Editing a minibinder against the microcin C7 resistance protein MccF

The target was MccF from Pseudomonadota: MDRRSFIKTLAAGAAATTVLSPLAAAGGISGMAGTTGSGLGAGRLPRALKAGDTVRMVAPASAVEDRHHVLIAKESFEALGFNVQLGEHVFGRHGYLSGTDAERAADVNKAFADDSVDAVIAVRGGWGCNRILPLLDYDMIRANNKVLLGYSDITSLMNALYVKTGMVSFHGPNGFSYWADFQAQQFRDVIMDGKSTTMRNYKEKEETLTMMSNRTTTVNGGKAQGVLVGGNLTVLTSLCGTPYFPDLKGKILMLEDVGENIYRIDRFLSQLQLAGHLDGVAGIVFGHCTECDPGGGFGSFTLHEVFAHYFEPLGVPTYTGAQFGHIRDNHILPVGHVVELDADAATLTLLGSAVQTVS

The starting binder was: MEVTIEEFERKIRALRRELRKGGDFSEAKELRRRAKEALRAGDWDRAYFLYQEAYRLARKAYRALRERNPNGDYDEDVLKFP

In silico complex, binder last:
């Protein structure tokens, strides 16, 4: 057994930036100048899904207001070829949450513990995943790794599970998302077929003389490789100061947001900066900031100006406007898996399959 | 906390003992064999994955055995994880 692989596996569940240069840390190798991704914690890959597998939908966050949306979500995954189960409390209500903290946590724990369930799908985000993090059975989940898919508030679960169990999970369309050709192909490519996909913004013919939408901006050029962490900026920053926040040293940080005035984006990025969390990050990709408008006050920065303020001084490969986040054609990105960011090409490439098969 | 390959192996062996009571360990046995091969080859990530899958299949077989013979004498603790 390779000690470095063992250490990498252990570090995947912890902030291991100081534990490893995995290929160089324990050796008497005099040429250990190159970085092997400090604390490289490439996550443990779940089993690839196939047609006929069973998925269980859970609501770990906000309540479902319209049962029709859950039926559409169920039918979408049946059309993808799955048997669909619903968690016990998917239709529950506790204020704006789908159930008490205990009920929502129990649905997540049961979905991982049930050997007949091949994947856990969040029906929606909203708010509430932070409240259940202490109630998850991380030892059981670590022994029962399987696909977890969602985004938005599910960022909380995905990063906590990476930190506590070392598992890879998937930032992407949830049960309530629009499931058409793009989303279905992303799911098939990444989660079923195990392809090493590249995220790049598609180009569509527009009526204008130049491309006016879906543009990327390079903040700092270059390439970087590292374990992908992050998700929704608001949700990620809400984990600052907790044992669930992933160490960003040597990582590729993905961020997106929705419905936050620009000055709130500024505030969240300032929190990451002041906490020292951006120090040593290997690269940054910002997706869309959907409906992130200036506030009602007098004057504003643009989002570009805010991003430049926080990201340019880092000097690491960084681009913005990537095709993920609170948008219809949201790429599926594996939190905890190793990726390459190319800020000049404005791409993010999975370095190997994000799933495994028994074959 | 970390689940080790030794912990998976221990749990799989306990399930194998229970499966002698009329269950089918064959799928778990095959994955366990391949997990050991991956481990000897130094492919820790692959070995860990195959051990985890072998453990899952052994649990599935054990539940099937209990469903077919509900009045049998079984060790309920083999399904508990530490």
């Amino acid at each position: 057994m390779d000690r470095r692989s063992f250490i990498k596996t252990l570090a995947a569940g912890a902030a291991a930036t100081t534990v490893l240069s995995p290929l160089a840390a324990a050796g008497g190798i005099s040429g250990m100048a190159g970085t092997t991704g400090s604390g490289l914690g490439a996550g443990r890959l779940p089993r690839a899904l196939k047609a006929g597998d069973t998925v269980r939908m859970v609501a770990p966050a906000s309540a479902v207001e319209d049962r029709h949306h859950v039926l559409i979500a169920k039918e979408s995954f049946e059309a993808l070829g799955f048997n669909v189960q619903l968690g016990e409390h998917v239709f529950g209500r506790h204020g704006y949450l789908s159930g008490t903290d205990a009920e929502r946590a129990a649905d997540v724990n049961k979905a991982f513990a049930d050997d007949s369930v091949d994947a856990v799908i969040a029906v929606r985000g909203g708010w509430g995943c932070n409240r259940i993090l202490p109630l998850l059975d991380y030892d059981m989940i670590r022994a029962n790794n399987k696909v977890l898919l969602g985004y938005s508030d599910i960022t909380s679960l995905m990063n906590a599970l990476y930190v506590k169990t070392g598992m890879v999970s998937f930032h992407g369309p949830n049960g309530f998302s629009y499931w058409a050709d793009f989303q279905a192909q992303q799911f098939r490519d990444v989660i079923m077929d195990g392809k090493s996909t590249t995220m790049r913004n598609y180009k569509e013919k527009e009526e204008t003389l130049t491309m006016m939408s879906n543009r990327t901006t390079t903040v700092n050029g270059g390439k970087a490789q590292g374990v992908l962490v992050g998700g929704n900026l608001t949700v990620l920053t809400s984990l600052c100061g907790t044992p669930y926040f992933p160490d960003l040293k040597g990582k590729i940080l993905m961020l997106e947001d929705v419905g936050e005035n620009i000055y709130r984006i500024d505030r969240f990025l300032s929190q990451l900066q002041l906490a020292g969390h951006l120090d040593g990050v290997a690269g940054i990709v910002f997706g869309h900031c959907t409906e992130c408008d200036p506030g009602g006050g007098f004057g504003s920065f643009t989002l570009h100006e805010v991003f430049a303020h926080y990201f340019e001084p880092l000097g690491v490969p960084t681009y913005t406007g990537a095709q993920f986040g609170h948008i219809r054609d949201n790429h599926i990105l594996p939190v905890g898996h190793v990726v390459e960011l190319d800020a000049d090409a404005a791409t993010l490439t999975l370095l190997g399959s994000a799933v495994q098969t028994v074959s | 906390m970390e689940v080790t390959i030794e912990e998976f192996e221990r749990k799989i062996r306990a399930l194998r003992r229970e499966l002698r009571k009329g269950g089918d360990f064959s799928e778990a046995k095959e994955l366990r064999r391949r997990a050991k091969e991956a481990l000897r080859a130094g492919d820790w990530d692959r070995a860990y994955f195959l051990y985890q899958e072998a453990y899952r299949l052994a649990r599935k077989a054990y539940r099937a055995l209990r469903e077919r013979n509900p009045n049998g004498d079984y060790d309920e603790d083999v399904l508990k994880f530490p």

Every structure and outcome here is a model prediction, not an experimental result.

The M1D variant was a keeper, predicted to bind better than the starting design. Binder M1, in the N-terminal loop, had made a backbone hydrogen bond to target R142. The aspartate only grazed target D139 and R142, and the pose shifted. A negative charge near an arginine may have helped, but such faint contacts did not really explain the gain. This candidate became the current lead.

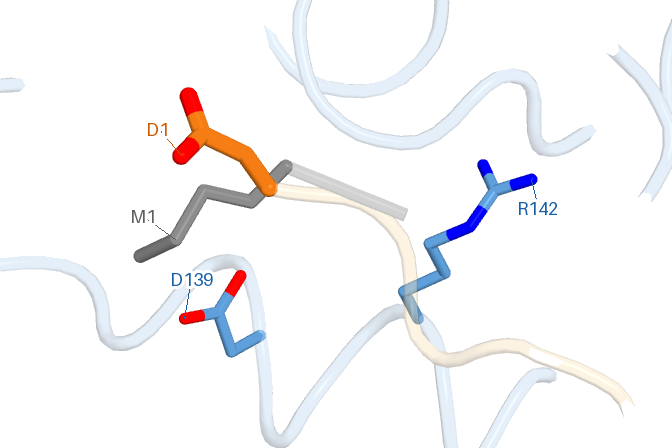
M1D near target D139 and R142, with the old side chain in gray, the new one in orange and target residues in blue. Each close-up shows one of several predicted models, with close polar atoms joined by dashes; a bond that most other predictions lack is treated as absent in the text.

Per the model, R63Q moved binding sharply downward from the current lead. Binder R63, in helix 3, had formed a salt bridge with target D115, and with glutamine there the binder could not be placed reliably. Glutamine can hydrogen bond but is shorter and uncharged, so losing the charge pair was a plausible cause. The lead kept its arginine.

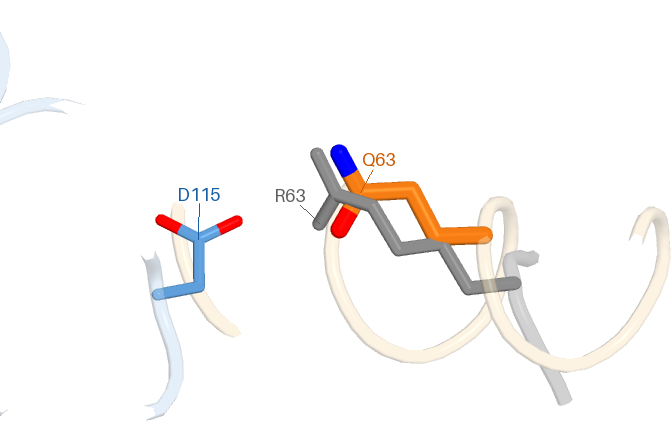
R63Q beside target D115.

According to the prediction, the candidate with E2W and W44H bound about as well as the current lead. In the binder's N-terminal loop, E2 had rested against target R142, whereas the tryptophan lay against target L40, T165 and G166 in a shifted pose. In helix 3, binder W44 had touched target M1 and F6, and the histidine found no lasting partner. A gain at one site may have offset a loss at the other. Neither edit was kept.

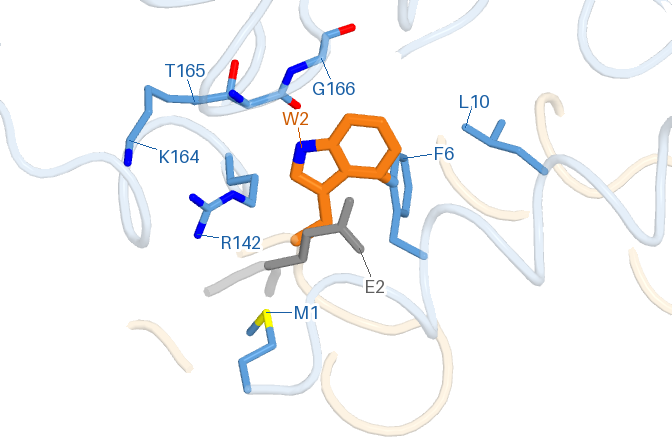
E2W with target residues including R142, K164, T165 and G166.

With R56F and R63W made together, binding was expected to be far poorer, and no dependable pose emerged. Binder R56, in helix 3, had lain against target D115 but also close to the like charge of target R47. Phenylalanine would remove that repulsion, yet the pair of edits put aromatic rings where arginines had faced an aspartate, and again sacrificed the R63 salt bridge. Since replacing R63 alone had already been costly, this candidate said little about position 56. It was set aside.

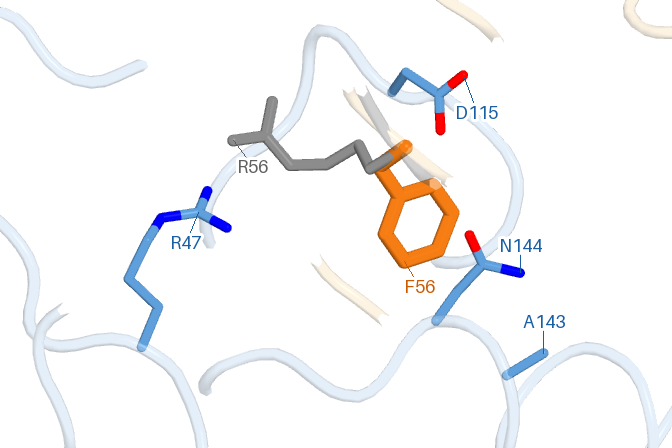
R56F laid onto the earlier design's pose, with target R47, D115, A143 and N144.

The E53L and P82F variant was one to drop, with much weaker predicted binding and no trustworthy placement. Binder E53, in helix 3, had formed a salt bridge with target R47 and nestled against that residue and target V358. Leucine might suit the valine but cannot pair with the arginine. Binder P82, at the C-terminus, had only brushed target D139. The lost salt bridge was the more obvious suspect, though a bulky phenylalanine on the tail could also have interfered.

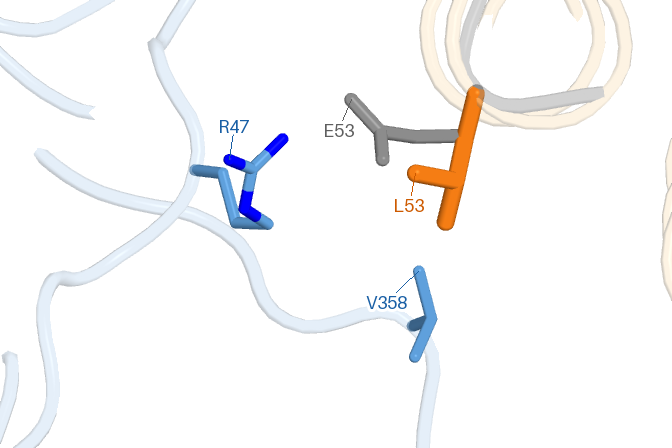
E53L laid onto the earlier design's pose, with target R47 and V358.

After E2W and Y48D, modelled binding moved strongly upward. Binder W2 again left target R142 for T165 and G166. In helix 3, binder Y48 had leaned on target R44, and the aspartate turned that contact into a salt bridge. As the pose shifted, binder Q52 also gained a hydrogen bond to target R44, while binder E53 lost its close packing with target R47 and V358. Giving the arginine an opposite charge was an appealing explanation, but Y48D was never tried alone, so the credit belonged to the pair. Both edits entered the current lead.

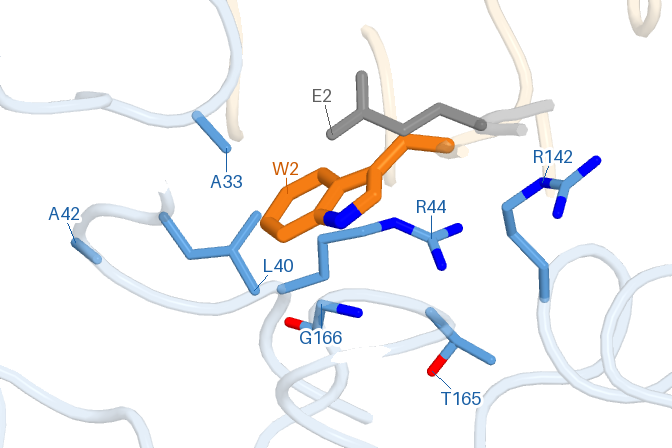
E2W with the old binder laid onto the new pose, among target residues including R44, R142, T165 and G166.

The candidate carrying D1M and R34E was predicted to bind worse than the current lead. Restoring methionine at binder position 1 removed a light touch on target R142. Binder R34, in helix 2, had donated a hydrogen bond to the backbone of target V358, which glutamate merely skimmed. The pose moved, and binder R46 lost its bond to the backbone of target S359. An acid is a poor partner for backbone carbonyls near a chain's negatively charged end, but undoing the helpful M1D may have contributed too. The lead was unchanged.

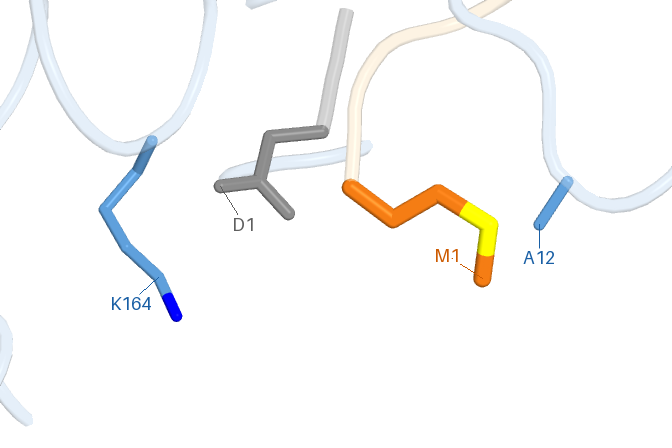
D1M with target A12 and K164.

If E9D and R46Q were both made, the model expected far poorer binding. Binder position 9, in helix 1, had no persistent target contact with either acid. Binder R46, in helix 3, had hydrogen bonded to target Q356 and the backbone of T357, V358 and S359, whereas glutamine only just reached Q356. In the shifted pose, binder D48 gained a salt bridge with target R142 and binder R59 settled against target D115, without making up the difference. Losing the arginine's hold on the target's tail was the likeliest cause, although E9D could have affected its own helix. Both edits were discarded.

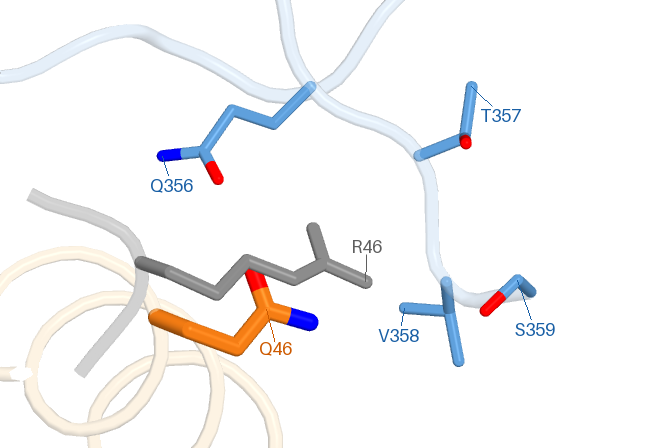
R46Q beside target Q356, T357, V358 and S359.

The W44H and Q52L variant was worth keeping, with better predicted binding. Both positions lay in binder helix 3. W44 had been resting on target M32, and the histidine only brushed target F6. Q52 had hydrogen bonded to target R44 and the N145 backbone and had sat against A143 and N144, while leucine made only light contact with target R44, R142 and A143.

Both edited sites thus touched less, so the benefit may have come from the accompanying change of pose. Binder V3 gained a backbone hydrogen bond to target R44, binder D48 drew snug against that arginine, and binder R34 reached the backbone of target S359. Meanwhile binder F8 left target A143 and binder R59 lost its salt bridge with target D115. The two edits went into the current lead together, their separate effects unknown.

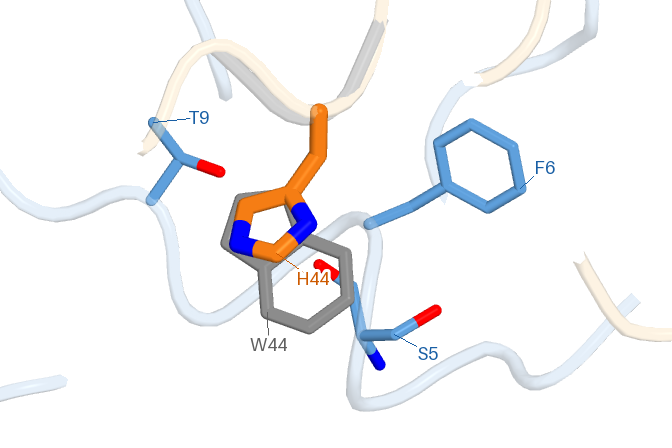
W44H with the old binder laid onto the new pose, near target S5, F6 and T9.

Per the model, F8Y with R34V sent binding steeply downward. Binder F8, in helix 1, had lain against target R44 and R142, and tyrosine made a hydrogen bond to R44 instead. Valine at binder position 34 could not reproduce the arginine's bonds to the backbone of target V358 and S359. The pose shifted, separating binder W2 from target G41 and loosening the hold of binder V3 and D48 on target R44. Both replacements of R34 had now accompanied losses, which suggested that it mattered, though neither was isolated. The lead stayed as it was.

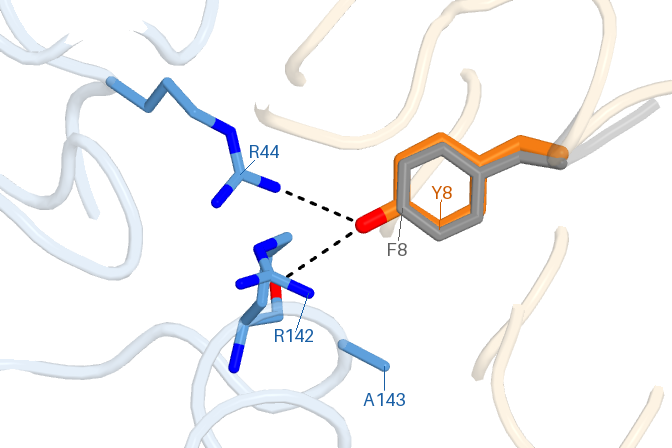
F8Y with target R44, R142 and A143.

According to the prediction, the Y55I variant bound far worse than the current lead. Binder Y55, in helix 3, had covered target A143, and isoleucine made no stable contact. In the altered pose, binder W2 traded target G41, Y162 and V163 for K164, and binder D48 gained a salt bridge with target R142. The shorter, branched side chain probably could not reach the small alanine as the ring had, letting the binder slide. Tyrosine was retained.

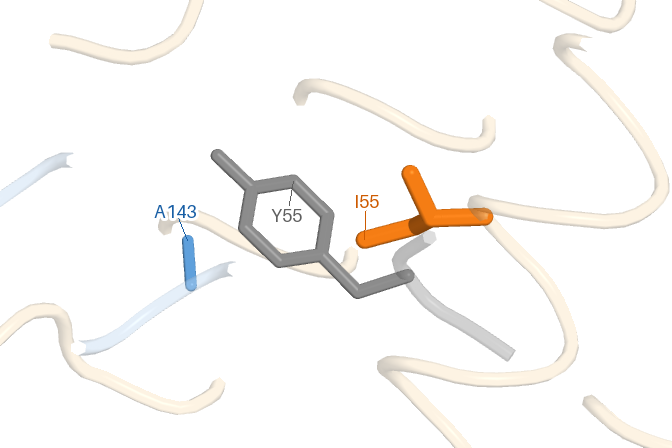
Y55I beside target A143.

With G42H and R59S in place, binding was expected to be much poorer, and the model could not settle on a pose. Binder G42, in a loop, had no regular contact with the target, though replacing a glycine can strain a turn. Binder R59, in helix 3, had hydrogen bonded to target N144 and the backbone of A143, which serine was probably too short to reach. Either edit could have been responsible, and neither was adopted.

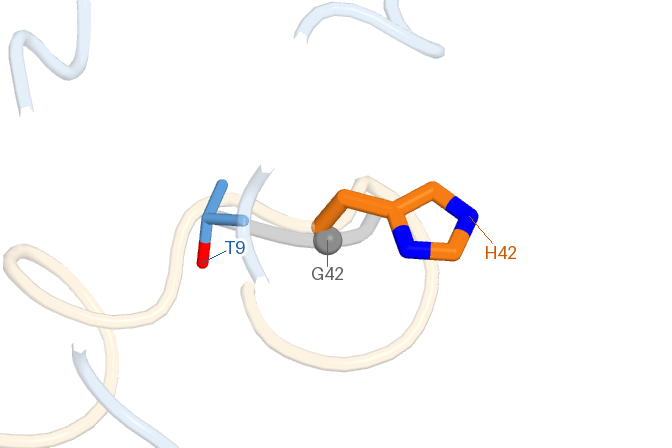
G42H laid onto the earlier design's pose, near target T9.

The R59Y variant was a drop, predicted to bind far worse and left without a credible pose. This time the arginine that bonded to target A143 and N144 was the only residue changed. Tyrosine offered bulk and a hydroxyl, but no positive charge or flexible reach. Together with the serine result, that suggested the site needed arginine's particular way of donating hydrogen bonds.

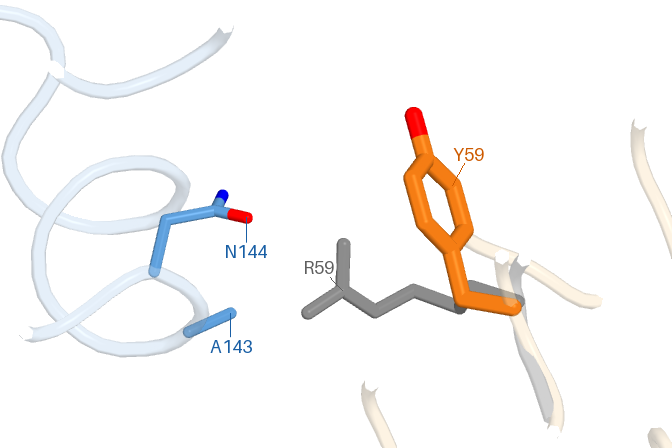
R59Y laid onto the earlier design's pose, with target A143 and N144.

The best design overall carried M1D, E2W, W44H, Y48D and Q52L. It had a confidently modelled interface and was predicted to bind far better than the start.

Its sequence was: DWVTIEEFERKIRALRRELRKGGDFSEAKELRRRAKEALRAGDHDRADFLYLEAYRLARKAYRALRERNPNGDYDEDVLKFP

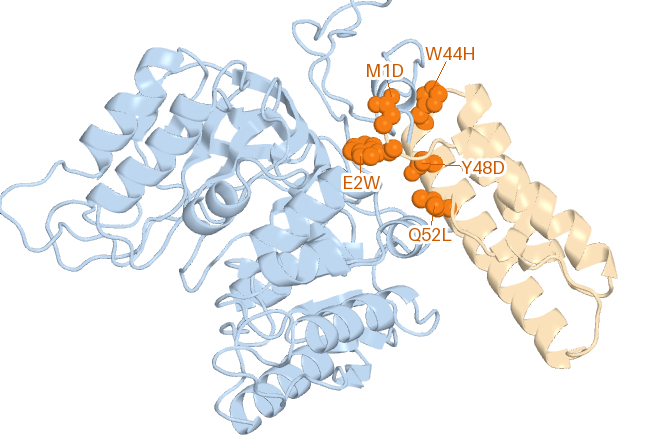
The whole final complex, with the target in pale blue, the binder in pale orange and side chains that differ from the start as orange spheres.

The predictions favored long, positively charged hydrogen bond donors at binder positions 34 and 46, facing the target's tail from Q356 to S359, with binder L31 and F49 against target V358. They also favored arginine at 59 for target A143 and N144, and an aromatic ring at 55 over A143. Arginine at 63 mattered when it paired with target D115, although binder R56 held that role in the final pose. Acids at binder positions 48 and 53 suited target R44 and R47, and binder F8 lay against target R44 and R142. At the binder's N-terminus, the preferred combination was aspartate at 1 and tryptophan at 2, the latter reaching target G41, Y162, T165 and G166.

The changes to avoid were replacing those arginines, swapping Y55 for a smaller branched residue and, less certainly, removing the charge at 53. Single edits supported only positions 1, 55, 59 and 63, so the other preferences rested on paired edits and modelled contacts.